# Antibody Fv mutants against a Cytophagales anti-sigma factor antagonist

Target sequence: MKITQQSTESTLTLSLDGELDASSSVLLDTELSKPEILNNQKVLIDCRQLNYISSAGLGVFISHLQTFQDAGVKLVFFNMQDKVHNVFEILGLDSLMTIVPSEVEAVAV

Starting Fv: VH: QITLKESGPTLVKPTQTLTLTCTFSGFSATDGSVQISWIRQPPGKALEWLASILLVDVKTYNPSLKSRLTVTKDTSKNQVVLTMTNMDPVDTATYYCARSDLFYFDYWGQGTLVTVSS VL: DIQMTQSPSSLSTSVGDRVTITCRASQDIDDFLAWYQQKPGKAPKLLIYDADTLESGVASRFSGSGSGTDFTFTISSLQPEDVATYFCQQYYSKPQTFGQGTKLEIK

In silico complex, binder last:
Amino acid sequence: MKITQQSTESTLTLSLDGELDASSSVLLDTELSKPEILNNQKVLIDCRQLNYISSAGLGVFISHLQTFQDAGVKLVFFNMQDKVHNVFEILGLDSLMTIVPSEVEAVAV
Amino acid sequence: QITLKESGPTLVKPTQTLTLTCTFSGFSATDGSVQISWIRQPPGKALEWLASILLVDVKTYNPSLKSRLTVTKDTSKNQVVLTMTNMDPVDTATYYCARSDLFYFDYWGQGTLVTVSS
Amino acid sequence: DIQMTQSPSSLSTSVGDRVTITCRASQDIDDFLAWYQQKPGKAPKLLIYDADTLESGVASRFSGSGSGTDFTFTISSLQPEDVATYFCQQYYSKPQTFGQGTKLEIK
Repeated sequence: MKITQQSTESTLTLSLDGELDASSSVLLDTELSKPEILNNQKVLIDCRQLNYISSAGLGVFISHLQTFQDAGVKLVFFNMQDKVHNVFEILGLDSLMTIVPSEVEAVAV
Repeated sequence: QITLKESGPTLVKPTQTLTLTCTFSGFSATDGSVQISWIRQPPGKALEWLASILLVDVKTYNPSLKSRLTVTKDTSKNQVVLTMTNMDPVDTATYYCARSDLFYFDYWGQGTLVTVSS
Repeated sequence: DIQMTQSPSSLSTSVGDRVTITCRASQDIDDFLAWYQQKPGKAPKLLIYDADTLESGVASRFSGSGSGTDFTFTISSLQPEDVATYFCQQYYSKPQTFGQGTKLEIK
């Protein structure tokens, strides 16, 4: 899996390309653990090229939710493929996470 | 060693509320991706998923039964509790609790047969 | 709800024979399918997940294949201890649903 990032003034976008599994989740955890990430108002996760997510991958996002919430940083997912979105829905995680269809909507959050 | 065990009444009268307890051990309560589920099996019929709870207290319910079901957890006792209201003879089944790594059920309890009759 | 249709409903065959059981989903479920073994009076045991991945500790004579709507479970050489009912399960969408099962017996 490859993670690329793009910053604007108060928004960081992480683009996920490939499969988020137990081995690649370490890369995501490293990015979400950087102290400077909390200097953003929003962290956007571009899921257009995310083809698979495992329990370990979801666990990484879950483990960071409280830290982002405490810092007032919004975590927003967009461009999810149906297969990946279904994983969130079957577990009820769409009730904990902000998931929107498009980048325009993600920026507006 | 991962274990799960169901406990509760084996005989319930129609209209009564069933309460079942799943006591588990052998895995970390801090793994946010682990969930405990309730599944039932009527005699000679297919398994039916009822409800699940993630250890981070996210709950999901079978939509066809949601109005009758409540799932809760007590992490201090390593327990998950299912409540099912307005029991009917068609609810006679073996009730299982199971652990899943998000998607499929890798560890099951032995099950408890609940009979609903007057 | 996604319906899972198994065939055959029962099967009687000999030790050493190849066993094939099929499961059809009422819609595309990708590879979000598991296979379970259930012996009389016991809880189900997970054998296969993600359609073709063998659970740890499960004998290599068990295998699975398929994606989309049509799935196959195979026992390459039937053993006496394989007498059980076998179920498929989808976990593509809520509620997760199970097949009716295939009862496997030895002649």

The site on the anti-sigma factor antagonist was largely helical, combining hydrophobic Leu58, Ile62, Val87, Ile90, Leu91, Leu93 and Leu96 with polar Ser55, Lys83 and Asn86. Numbering is sequential along each chain. Binder residues are marked VH or VL, and all others belong to the target. Structures and outcomes alike came from computation, not measurement.

Each mutant was built on and compared with the reference, the best design up to that point.

## VH V56I

VH Val56, in CDR-H2, rested against target Ile62. The modeled complex suggested that V56I did not change binding. Isoleucine kept that contact, so its extra carbon apparently added little. Elsewhere, the salt bridge from VL Asp31 to Lys83 was lost.

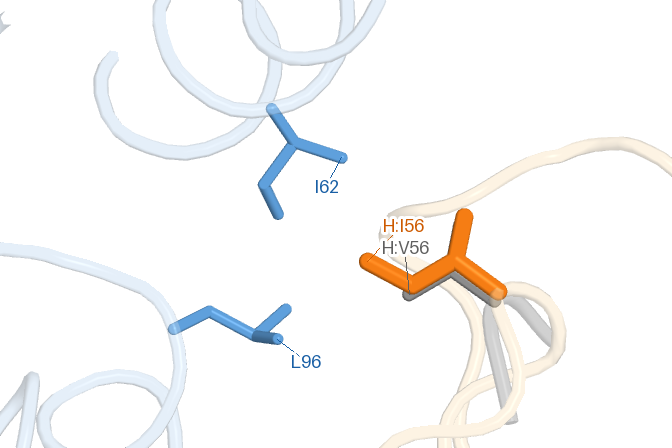
VH V56I near Ile62 and Leu96, with the old side chain gray, the new one orange and target residues blue. Throughout, dashed lines are the polar contacts of just the one model drawn; the text goes by what most predictions agree on, which may be fewer bonds.

## VH S33V

VH Ser33, in CDR-H1, lay against Ser55. The S33V mutant was predicted to engage the target more tightly and became the reference. Valine reached Leu58, probably giving that hydrophobic side chain a better partner than a hydroxyl could be.

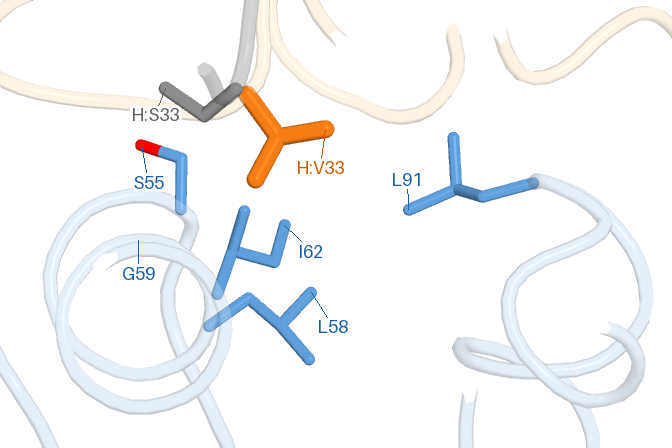
VH S33V among target Ser55, Leu58 and Leu91.

## VL D31E

VL Asp31, in CDR-L1, formed a salt bridge with Lys83. When modeled, D31E appeared to leave binding unaffected. The longer glutamate made no stable target contact, suggesting that the bridge contributed little.

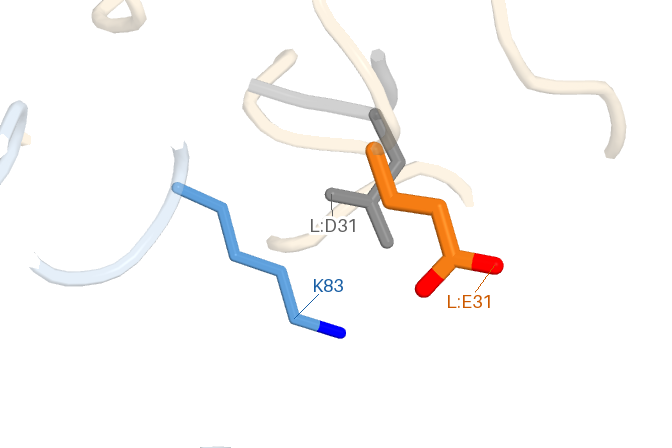
VL D31E beside target Lys83.

## VH V33Y

VH Val33 contacted Leu58. The model suggested that V33Y loosened binding. Tyrosine sat against Ser55 instead, its ring perhaps too large for the space valine occupied.

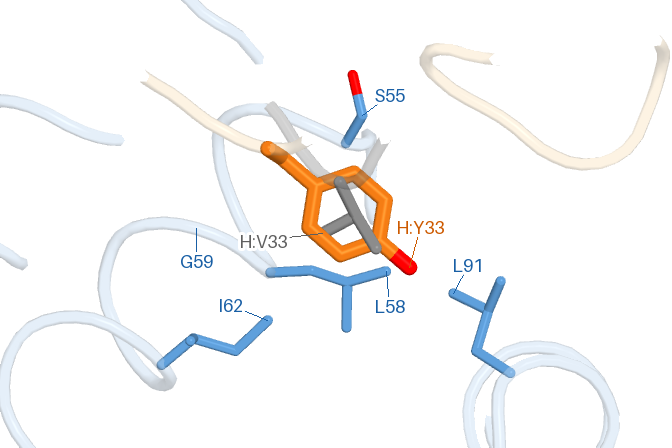
VH V33Y with target Ser55, Leu58 and Ile62.

## VH G32H

VH Gly32, in CDR-H1, only grazed Ser55. The G32H mutant was predicted to bind about as tightly as the reference. Histidine found no lasting partner, which may explain its neutrality.

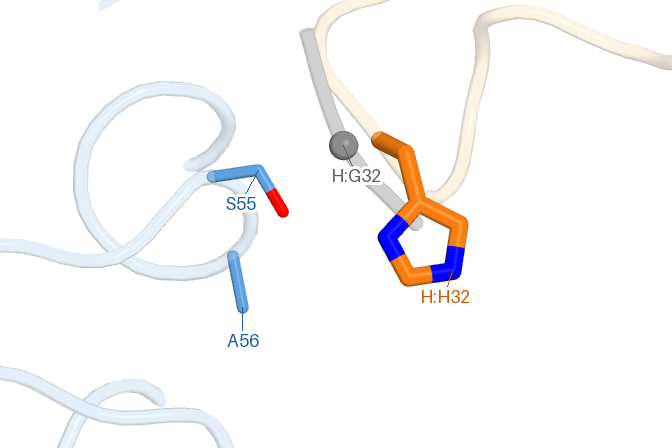
VH G32H near target Ser55 and Ala56.

## VH L102I

VH Leu102, in CDR-H3, touched Ser55 and Leu91. In the model, L102I made no appreciable difference to binding. Isoleucine kept both contacts and added Ser54, so either isomer seemed to serve.

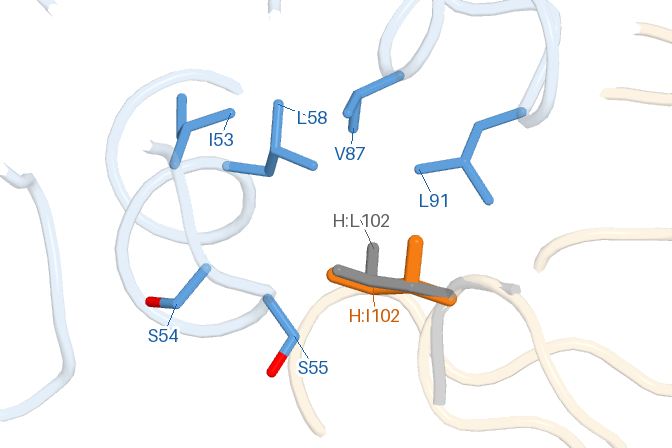
VH L102I with target Ser54, Ser55 and Leu91.

## VH V33R and VH T60R

VH Val33 leaned on Leu58, while VH Thr60, in CDR-H2, skimmed Ile90, Leu91 and Gly92. Modeling suggested that V33R with T60R greatly loosened binding. The Fv could not be placed reliably, leaving no contacts to interpret. Two long, charged side chains may have been hard to accommodate at this hydrophobic site.

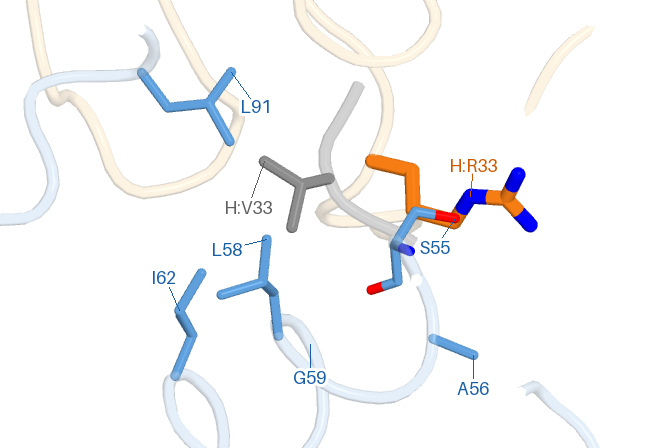
VH V33R laid onto the reference pose, near target Ser55, Leu58 and Leu91.

## VH V33R

Here V33R alone replaced the valine facing Leu58. The mutant was predicted to engage the target less tightly than the reference. Arginine lay against Gly59 instead, and VL Asp31 and VL Phe32 lost their contacts with Lys83. Both size and charge probably counted against it.

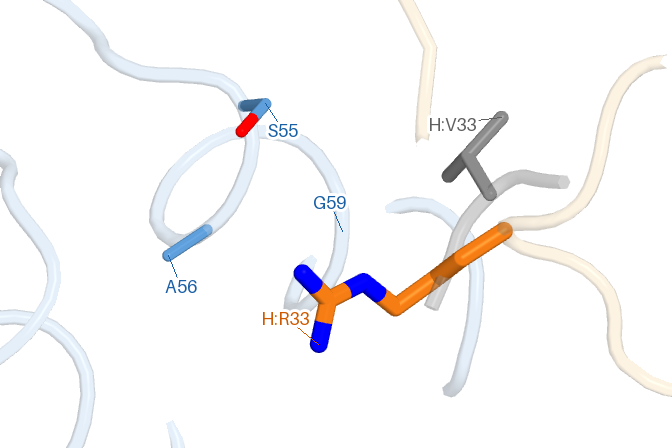
VH V33R near target Ser55, Ala56 and Gly59, with the old binder laid onto the new pose.

## VH T60R and VL K94R

VH Thr60 lightly brushed Ile90, Leu91 and Gly92, and VL Lys94, in CDR-L3, rested on Ile90. Modeled together, T60R and K94R appeared to impair binding. Yet VH Arg60 gained a salt bridge to Asp94 and a hydrogen bond to the Gly92 backbone, while VL Arg94 bonded to the backbones of Glu89 and Ile90. These contacts did not explain the decline, though stripping water from the arginines may have been costly.

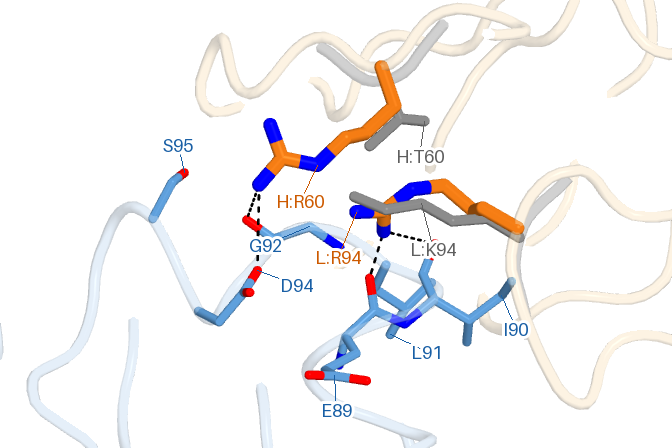
VH T60R and VL K94R with target Glu89, Ile90, Gly92 and Asp94.

## VH G32E

VH Gly32 made only marginal contact with Ser55. The modeled complex suggested that G32E left binding about the same. Glutamate just reached Gly59, Ile62 and Ser63, consistent with a peripheral position. VH Asp101 lost its hydrogen bond to Ser55, while VH Val33 gained packing there.

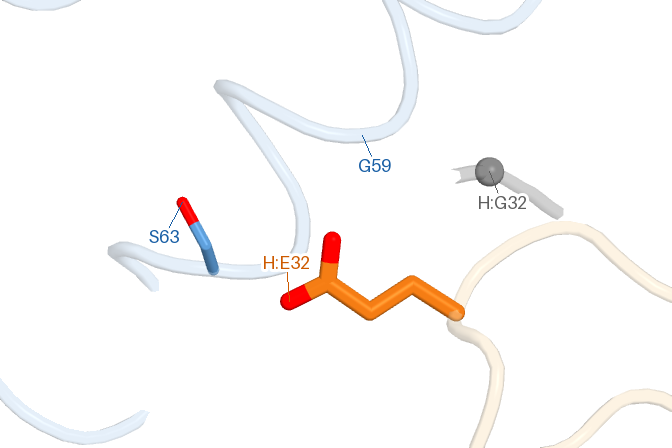
VH G32E near target Gly59 and Ser63, with the old binder laid onto the new pose.

## VL Y91L

VL Tyr91, in CDR-L3, scarcely touched Ile90. The Y91L mutant was predicted to bind more tightly and became the reference, retaining VH S33V. Leucine also only grazed Ile90, so the effect was probably indirect. VH Val33 gained packing against Ser55, VL Lys94 hydrogen-bonded to the Glu89 backbone, and VL Asp30 lost its salt bridge to Lys83.

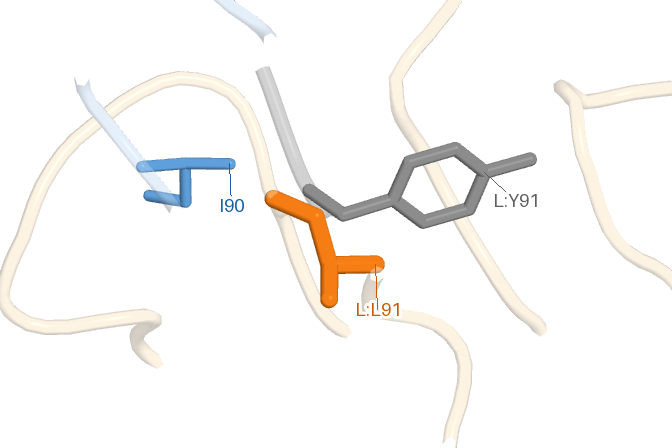
VL Y91L beside target Ile90.

## VH S100A and VL Q96W

VH Ser100, in CDR-H3, had no consistent target contact, and VL Gln96, in CDR-L3, lay against Ile90. In the model, S100A with Q96W weakened binding. Alanine remained without a partner and tryptophan still met Ile90, but VL Lys94 lost its bond to Glu89. The bulky indole may have disturbed the loop, although neither mutation was tested alone.

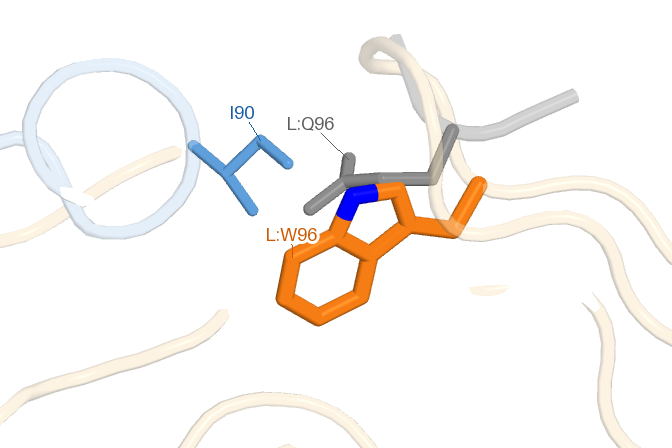
VL Q96W beside target Ile90.

## VH V33N

VH Val33 now contacted Ser55, Leu58 and Leu91, and its backbone hydrogen-bonded to Ser55. The modeled complex suggested that V33N loosened binding. Asparagine bonded to the backbones of Ser55 and Gly59 but gave up both leucines, and VH Gln35 lost contact with Leu91. The polar bonds apparently could not replace hydrophobic packing.

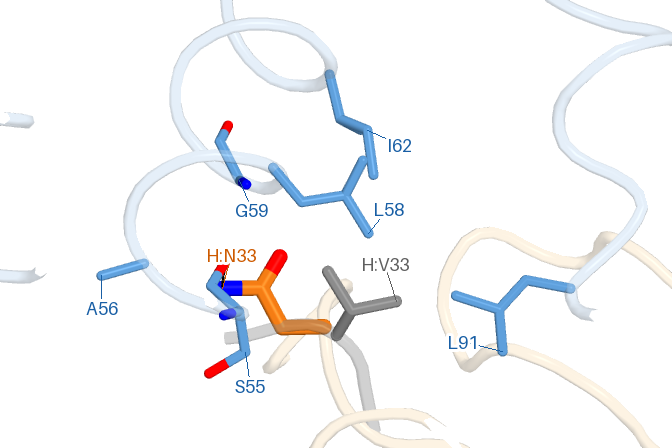
VH V33N among target Ser55, Leu58, Gly59 and Leu91.

## VH V33G and VH L102S

VH Val33 spanned Ser55, Leu58 and Leu91, while VH Leu102 met Ser55. The mutant bearing V33G and L102S was predicted to bind far less tightly than the reference. Both smaller residues made only glancing contacts, probably leaving the hydrophobic surface poorly covered. Their separate effects were unresolved.

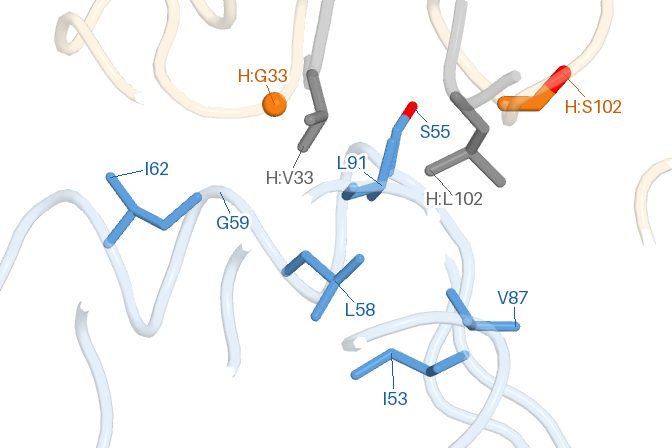
VH V33G and VH L102S with target Ser55, Leu58, Val87 and Leu91.

## VL L91I

VL Leu91 was only just in reach of Ile90. When modeled, L91I appeared to impair binding. The contacts were unchanged and offered no explanation. Isoleucine's branch near the backbone may have fitted less well within the Fv.

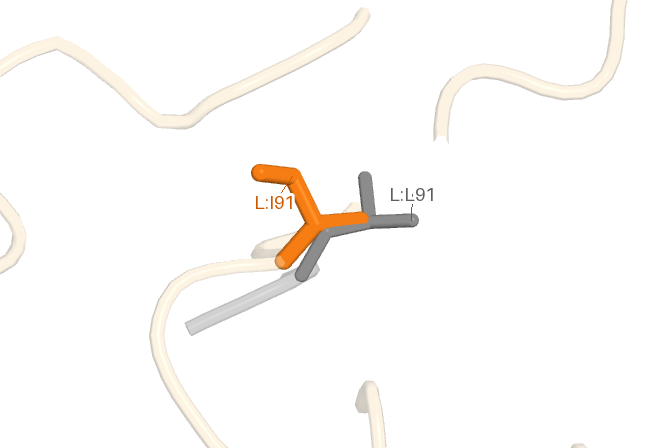
VL L91I, with no target residue close enough to draw.

## VH T60N and VH F103L

VH Thr60 skimmed Ile90, Leu91 and Gly92, and VH Phe103, in CDR-H3, pressed against Val87 and Ile90. The model suggested that T60N with F103L tightened binding, and this mutant became the reference. VH Asn60 hydrogen-bonded to the Leu91 backbone, VH Leu103 packed against Leu91, and VH Leu102 reached Val87. A closer fit around Leu91 was a plausible cause, but neither mutation could be credited separately.

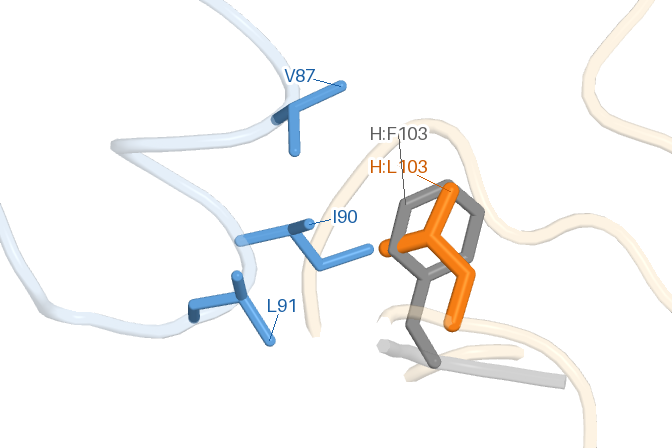
VH F103L with target Val87, Ile90 and Leu91.

## VH S33V, T60N and F103L with VL Y91L

The best design carried these four mutations. Its interface was modeled with confidence, and its predicted binding was far better than that of the starting Fv.

Final Fv: VH: QITLKESGPTLVKPTQTLTLTCTFSGFSATDGVVQISWIRQPPGKALEWLASILLVDVKNYNPSLKSRLTVTKDTSKNQVVLTMTNMDPVDTATYYCARSDLLYFDYWGQGTLVTVSS VL: DIQMTQSPSSLSTSVGDRVTITCRASQDIDDFLAWYQQKPGKAPKLLIYDADTLESGVASRFSGSGSGTDFTFTISSLQPEDVATYFCQQLYSKPQTFGQGTKLEIK

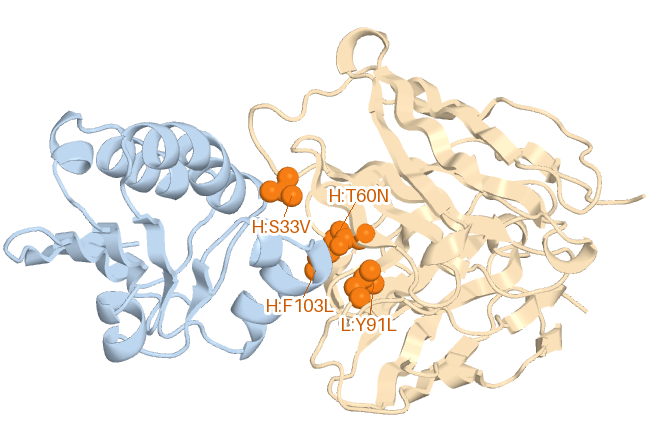
The final complex, with the target pale blue, the binder pale orange and side chains that differ from the start as orange spheres.

## What the target wanted from a binder

The predictions favored moderately sized hydrophobic side chains around Leu58, Val87 and Leu91. VH Val33 was the clearest case, outperforming serine, asparagine, tyrosine and arginine. Leucine or isoleucine served at VH 102, and VH Leu103 was favored together with VH Asn60, a short polar residue that bonded to target backbone. VL 91 preferred leucine to tyrosine or isoleucine despite minimal target contact.

In the final model, VH Gln35, VH Leu54, VH Val56 and VH Val58 covered the patch formed by Ile62, Leu91, Leu93 and Leu96. VL Phe32 met Lys83 and Val87, VL Tyr92 met Asn86, and VL Lys94 and VL Gln96 met Ile90. Most of these positions were never varied alone. The side chain at VH 32 and the salt bridges to Lys83 seemed to matter little.

The predictions argued against shrinking VH 33 and VH 102 together, against either arginine pair, and against VL Q96W combined with VH S100A. They favored preserving hydrophobic fit over simply adding hydrogen bonds or charge.